The target, a putative PIN-family toxin from a bacterial toxin-antitoxin system, has this sequence: MRAVIDTNVLISGMINPDGTPGRIVDMLRTGSLTAVIDDRIFTEYARVLRRPYFAQYFHPVEREQLVDYLRHNTECIIATSRCTGLPDPLDAPFLESALTSEVPLITGNLKHFPRSAAAGCRILTPKEFLESLDTSRS

The starting design, a 67-residue minibinder, has this one: MSPVERHKEMAREALRRGSQKFAFWAIATAIVQLPPREMRRLGPQFRRARRRFRQGRLSLEDVEAIR

Here is the predicted structure of the unmutated complex.
């Protein structure tokens, strides 16, 4: 299974393994879900991990180990789709990569990807994504 | 060095730094690289490590139990 994952979902799941973002990261670890990225998305992941705020969670050595993990445990593509009209143009790499790869985009904030600008991409919260996999409670 | 042993060493280093979150991430990552039978066999050790992580008490003993 493949999806594009927004930065906040990925990082939150690394910080707190018990939340719904944490369950998404568990699926990445087991290989049941593959994160699809392009170079712009990878750059964003690395940049956010380097913010001073995240020093409280990850030592600099650990940040580099997480960056190395992401480099080697994701599917890197070249995005050929282009989109416009997003509330934040910095979100374009995520939508463009999801459109190019024909996969869902998993995001904690649906307002960043309004249907009018999503060009038919399937946009899901972590909770919605996990619910789409589960046909019964266990 | 195997991926399992590499991630165990990452966990040890993280614990020496006091980095509970990264140590648990490294333990979880080490376990999922094992064959499914070995992963099941280590279930009790992983559940203990997770419990101790939630309490802020993850230790080198928890890393060494993954073998």
């Amino acid at each position: 299974m493949r999806a594009v994952i927004d930065t906040n979902v990925l990082i939150s799941g690394m910080i707190n393994p018990d939340g719904t973002p944490g369950r998404i990261v568990d699926m990445l670890r087991t290989g049941s879900l593959t994160a699809v990225i392009d170079d712009r998305i990878f750059t964003e992941y690395a940049r956010v991990l380097r913010r001073p705020y995240f020093a409280q969670y990850f030592h600099p050595v650990e940040r580099e180990q997480l960056v190395d993990y992401l480099r080697h445990n994701t599917e890197c593509i070249i995005a050929t789709s282009r989109c416009t009209g997003l509330p934040d143009p910095l979100d374009a790499p995520f939508l463009e990569s999801a459109l190019t790869s024909e996969v869902p985009l998993i995001t904690g904030n649906l307002k960043h990807f309004p249907r009018s600008a999503a060009a038919g991409c399937r946009i899901l919260t972590p909770k919605e994504f996990l619910e789409s996999l589960d046909t019964s409670r266990s | 060095m195997s991926p399992v042993e590499r991630h165990k060493e990452m966990a040890r280093e993280a614990l020496r730094r006091g980095s509970q979150k990264f140590a648990f991430w490294a333990i979880a990552t080490a376990i999922v690289q094992l064959p499914p039978r070995e992963m099941r066999r280590l279930g009790p050790q992983f559940r203990r490590a997770r419990r101790r992580f939630r309490q802020g008490r993850l230790s080198l003993e928890d890393v060494e139990a993954i073998r």

The site on the target includes nonpolar and aromatic residues (M14, I15, P17, Y57, F58, L66, Y69), acidic ones (D18, D26, E62) and other polar ones (R29, T30, H59, Q65). Every structure and change in binding described here is computed, not measured. Each round edits the running best, initially the starting design.

## Round 1: M10Y

Is predicted binding weaker or stronger with M10Y? Weaker. M10, in the binder's first helix, rests against target Q65, while the variant has no reliable pose. A rigid ring may fit here less well than flexible methionine.

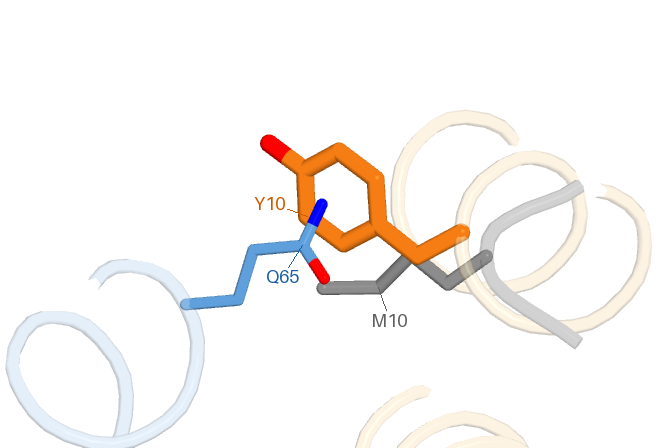
M10Y beside target Q65, with the old side chain gray, the new one orange and target residues blue. The close-ups each come from a single predicted structure, whose polar contacts are dashed; the discussion ignores those that don't recur across predictions.

## Round 2: F22Y and A28Q

What would you anticipate from F22Y with A28Q? A large predicted decline. In the binder's second helix, F22 nestles among target F58, E62, Q65 and L66, and A28 meets target R29. The variant cannot be placed confidently. Added polar bulk at either position could be responsible.

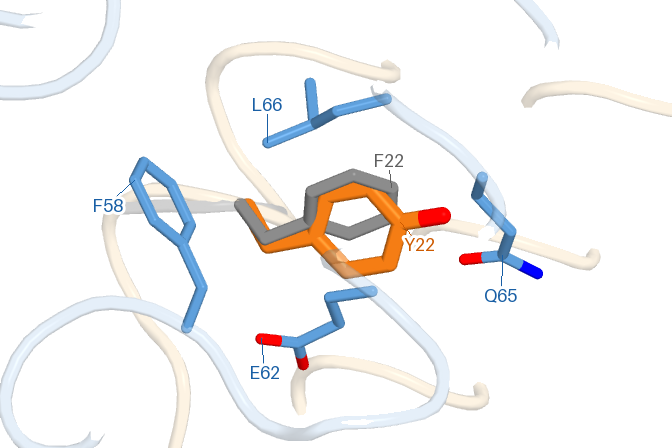
F22Y overlaid on the earlier pose, with target F58, E62, Q65 and L66.

## Round 3: A14N and F24Y

Should we expect A14N with F24Y to improve the binder? No, expect a steep decline. Binder A14, in the first helix, grazes target E62, and binder F24, in the second, lies against target P17. With both changed, the pose is uncertain, and their effects cannot be separated.

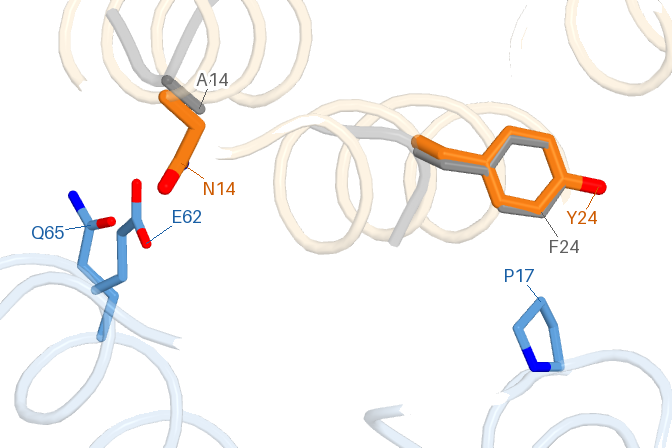
A14N and F24Y overlaid on the earlier pose, with target P17, E62 and Q65.

## Round 4: R54E

Is the R54E variant predicted to bind worse? Yes, far worse. R54, in the binder's third helix, forms a salt bridge with target D18. No dependable pose emerges with glutamate, which probably turns that attraction into repulsion.

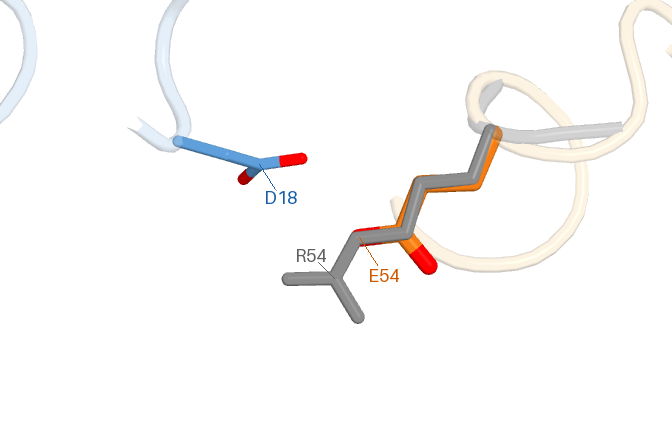
R54E overlaid on the earlier pose, with target D18.

## Round 5: K21L

Does K21L make the modelled binder less sticky? Yes, less sticky. K21, in the binder's second helix, touches target I15 and Y57 and hydrogen-bonds to the I15 backbone. The variant's placement is unclear, but leucine's side chain cannot donate that bond, a plausible cost.

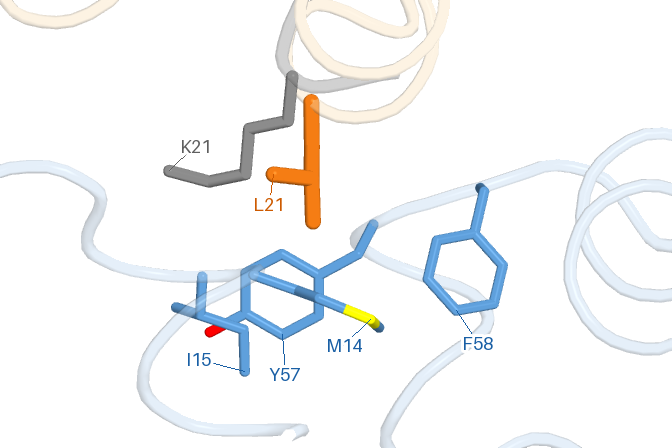
K21L with target M14, I15, Y57 and F58.

## Round 6: M10R and K21M

True or false: with M10R and K21M, predicted binding about equals that of the running best? False; it is worse. The original residues reach target Q65, I15 and Y57, whereas the variant has no trustworthy pose. Methionine, like leucine, lacks lysine's hydrogen-bonding amine, though either edit could be at fault.

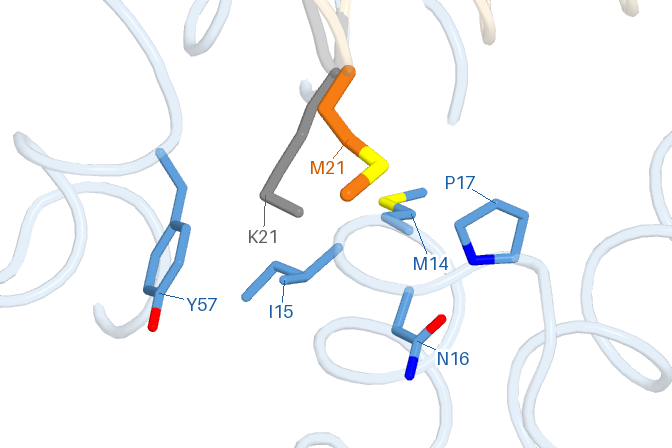
K21M overlaid on the earlier pose, with target M14, I15, N16, P17 and Y57.

## Round 7: A14R

Weaker or stronger: the binder with A14R? Much weaker, by prediction. Binder A14 only brushes target E62, and although arginine could in principle pair with that acid, no convincing pose results. There may be too little room for a long side chain.

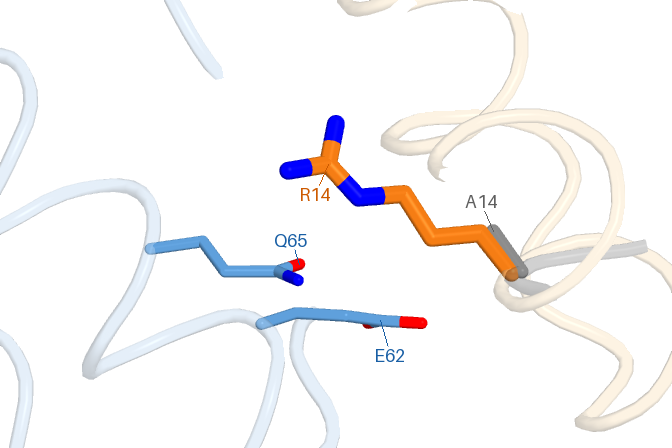
A14R overlaid on the earlier pose, with target E62 and Q65.

## Round 8: S19H

If you try S19H, what happens to predicted binding? It falls sharply. S19, in the loop between the binder's first two helices, hydrogen-bonds to target E62. Histidine leaves the pose in doubt, perhaps because its ring cannot fit where the small hydroxyl does.

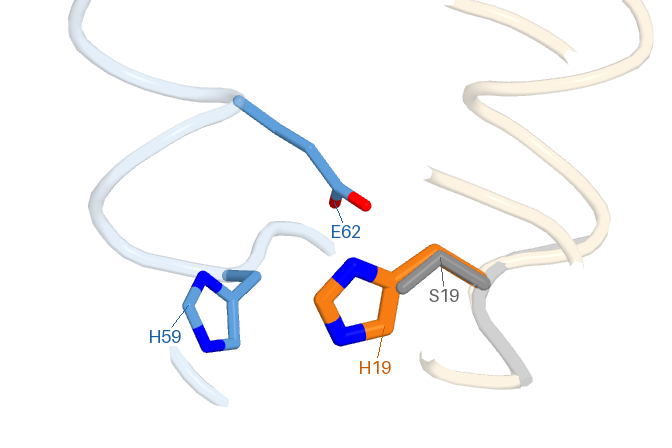
S19H overlaid on the earlier pose, with target H59 and E62.

## Round 9: F46K

If we introduce F46K, should the binder improve? Yes, a large improvement is expected, and this becomes the running best. F46, in the binder's third helix, has no consistent target contact, while lysine just reaches target D26. A positive charge near that acid may help, though so light a contact hardly explains the size of the gain.

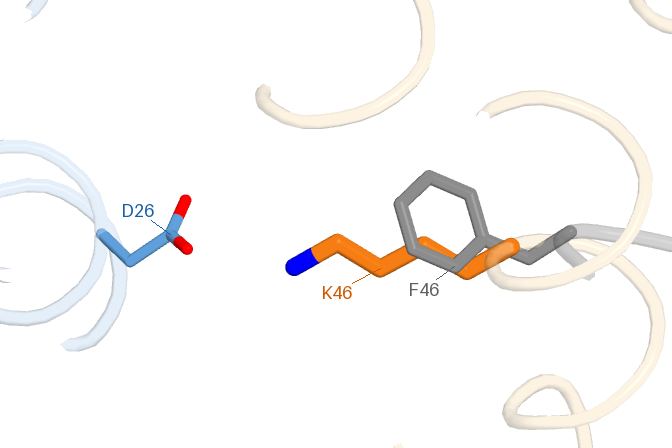
F46K with target D26.

## Round 10: R50K and F53L

Will the variant with R50K and F53L bind worse? No, it is predicted to bind better, and both third-helix edits are carried forward. In the running best, R50 hydrogen-bonds to the backbone of target P17 and forms salt bridges with target D18 and D26. The new K50 simply leans on P17, as does binder position 53 before and after its edit.

Meanwhile, binder K46 gains a salt bridge with D26. That may offset the lost bonds, but neither edit can be credited alone.

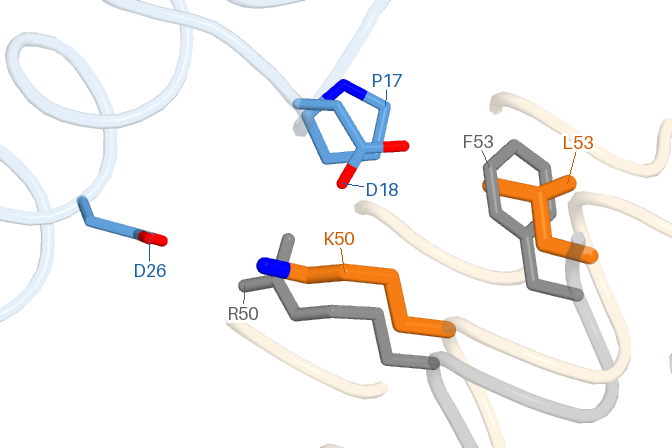
R50K and F53L with target P17, D18 and D26.

## Round 11: K21Y and K50E

With K21Y and K50E, does the binder become less sticky? Yes, far less in the prediction, and its pose is unresolved. Tyrosine replaces the lysine that bonds to target I15, and glutamate replaces the one against target P17, near acidic D18 and D26. A lost hydrogen bond, charge repulsion or both may be the cause.

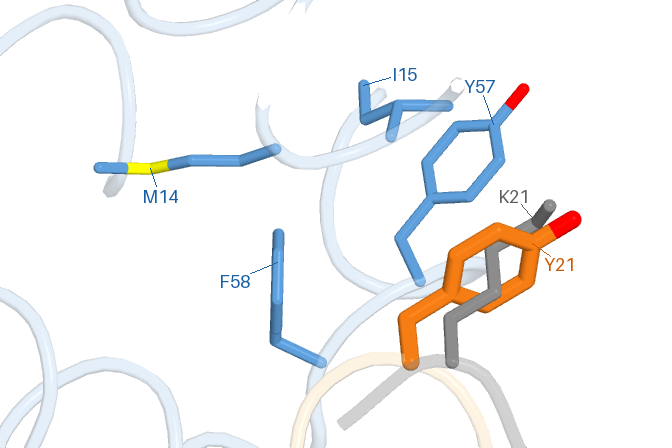
K21Y with target M14, I15, Y57 and F58.

## Round 12: F22K

True or false: the F22K variant and the running best bind about equally? False; the variant is predicted to bind far worse. Binder F22 sits among target F58, E62, Q65 and L66, but lysine keeps no lasting contact, and the binder adopts a different pose. This partly nonpolar patch probably suits a charge poorly.

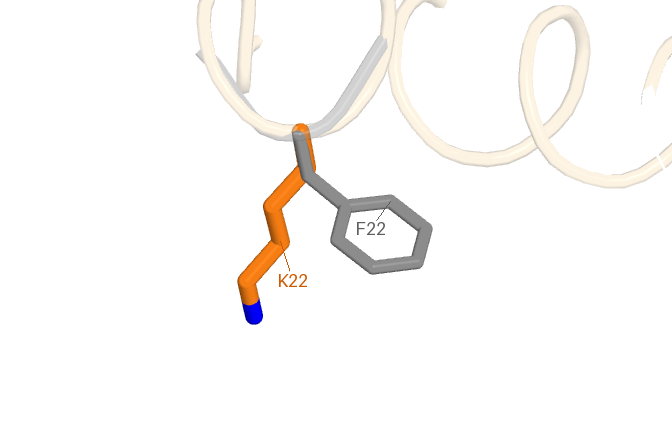
F22K with the old binder overlaid on the new pose and no target residue close enough to draw.

## Round 13: E13A

Does E13A make predicted binding weaker or stronger? Neither, so the running best stays. Neither glutamate nor alanine at this position in the binder's first helix makes steady contact with the target, which likely explains the indifference.

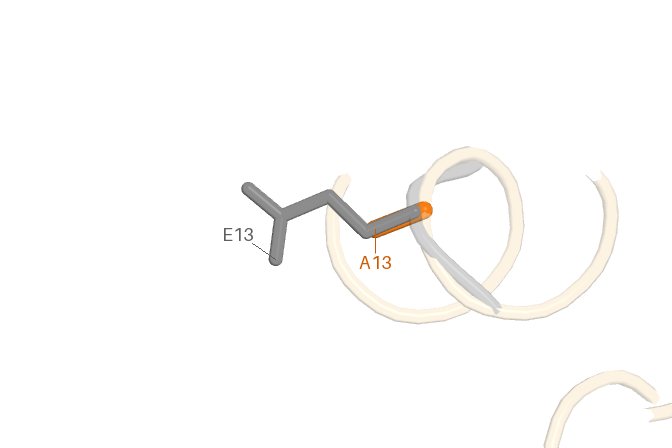
E13A, with no target residue close enough to draw.

## Round 14: F22Y

What would you anticipate from F22Y alone? A large predicted decline. Tyrosine keeps the ring's contacts with target F58, E62, Q65 and L66 and adds a hydrogen bond to Q65, while binder R17 gains contact with target V61. These contacts do not explain the loss, though burying a hydroxyl may cost more than the new bond repays.

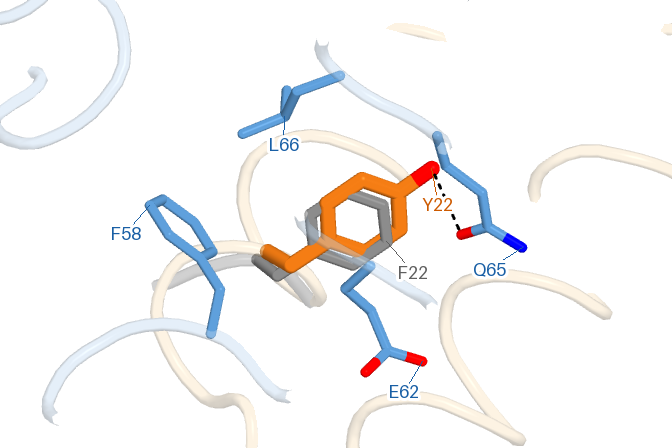
F22Y with target F58, E62, Q65 and L66.

## Round 15: W25Y and K50R

Should we expect an improvement from W25Y with K50R? No, expect a severe decline. W25, in the binder's second helix, presses against target L66 and Y69, and binder K50 against target P17. The variant has no assured pose. A smaller ring may cover less nonpolar surface, but the return to arginine could also contribute.

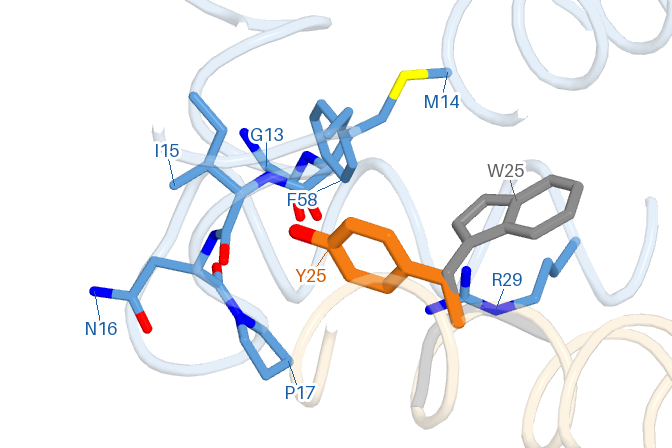
W25Y overlaid on the earlier pose, with target residues including M14, I15, P17, R29 and F58.

## Round 16: M10L

Is the M10L variant expected to bind worse? Yes, worse. Leucine touches target Q65 just as methionine does, so the contacts offer no clear reason. An unbranched side chain may simply fit better.

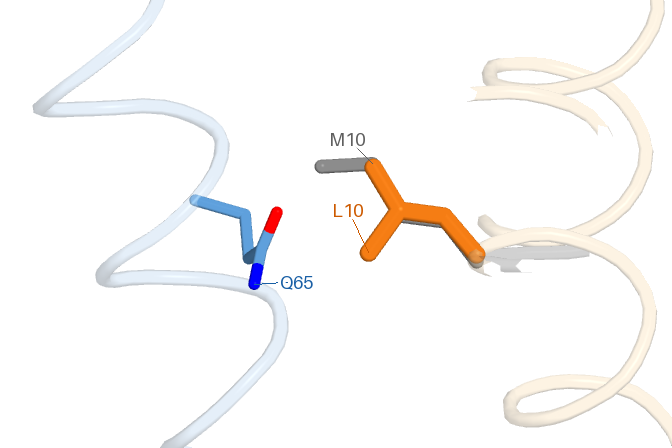
M10L with target Q65.

## Round 17: V32A

Does V32A leave the binder less sticky? No, it is predicted to be stickier and becomes the running best. V32, in the binder's second helix, touches target R29 and T30. Alanine keeps only R29, while M39, in the binder's third helix, now meets T30. The smaller residue may let the surfaces settle closer.

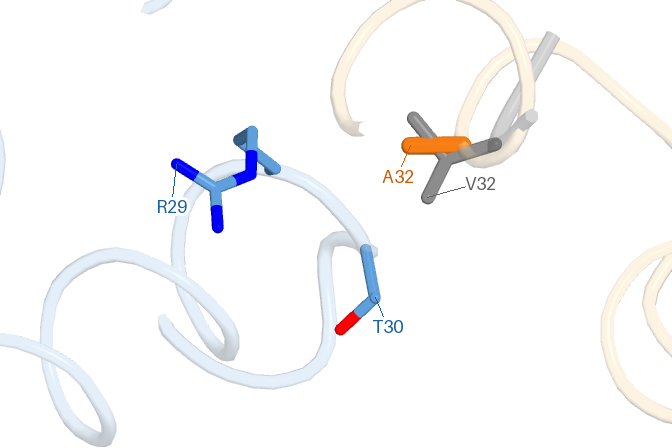
V32A with target R29 and T30.

## Round 18: F22L

True or false: F22L leaves predicted binding about the same? False; it is far worse. Leucine replaces the ring that lies against target F58, E62, Q65 and L66, and no firm pose emerges. Being nonpolar is apparently not enough without phenylalanine's size and flat shape.

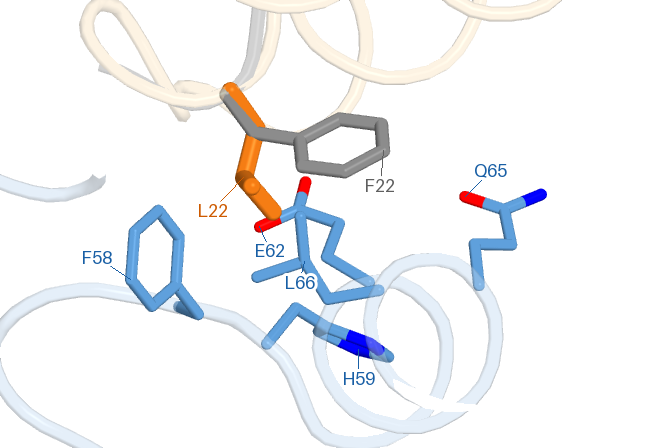
F22L overlaid on the earlier pose, with target F58, H59, E62, Q65 and L66.

## What this target wants

The overall best carries V32A, F46K, R50K and F53L, and is predicted to bind far better than the start, with a confidently modelled interface. Its sequence is: MSPVERHKEMAREALRRGSQKFAFWAIATAIAQLPPREMRRLGPQKRRAKRRLRQGRLSLEDVEAIR

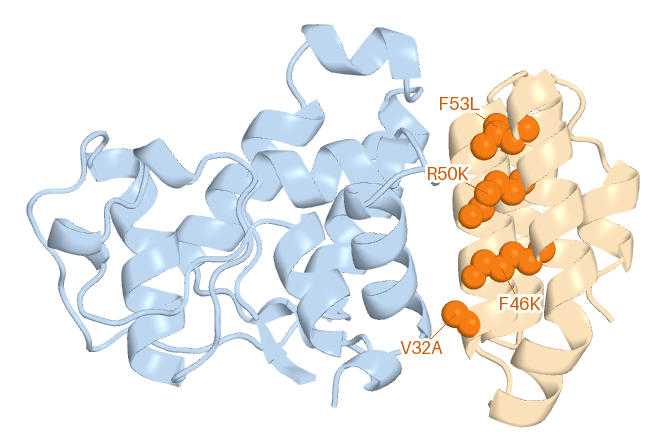
The whole final complex, with the target pale blue, the binder pale orange and side chains that differ from the start as orange spheres.

The predictions favor an aromatic face on the binder's second helix: F22 against target F58 and L66, F24 against target P17, and W25 against target M14, L66 and Y69. The evidence is clearest for F22, where tyrosine, leucine and lysine all fare far worse. Binder F24 and W25 are changed only alongside other edits, so their requirements are less certain.

Around that face, the predictions favor specific polar partners. Binder S19 and R17 engage target E62, and binder K21 bonds to the backbone of target I15. Positive side chains on the binder's third helix meet the target's acids, K46 with D26 and R54 with D18, while binder K50 and L53 are favored as a pair beside target P17. Small alanines suit binder positions 14 and 32, and methionine suits position 10.

They argue against bulk at binder positions 14 and 19, removing the amine at 21, replacing the phenylalanine at 22, and placing negative charge opposite target D18.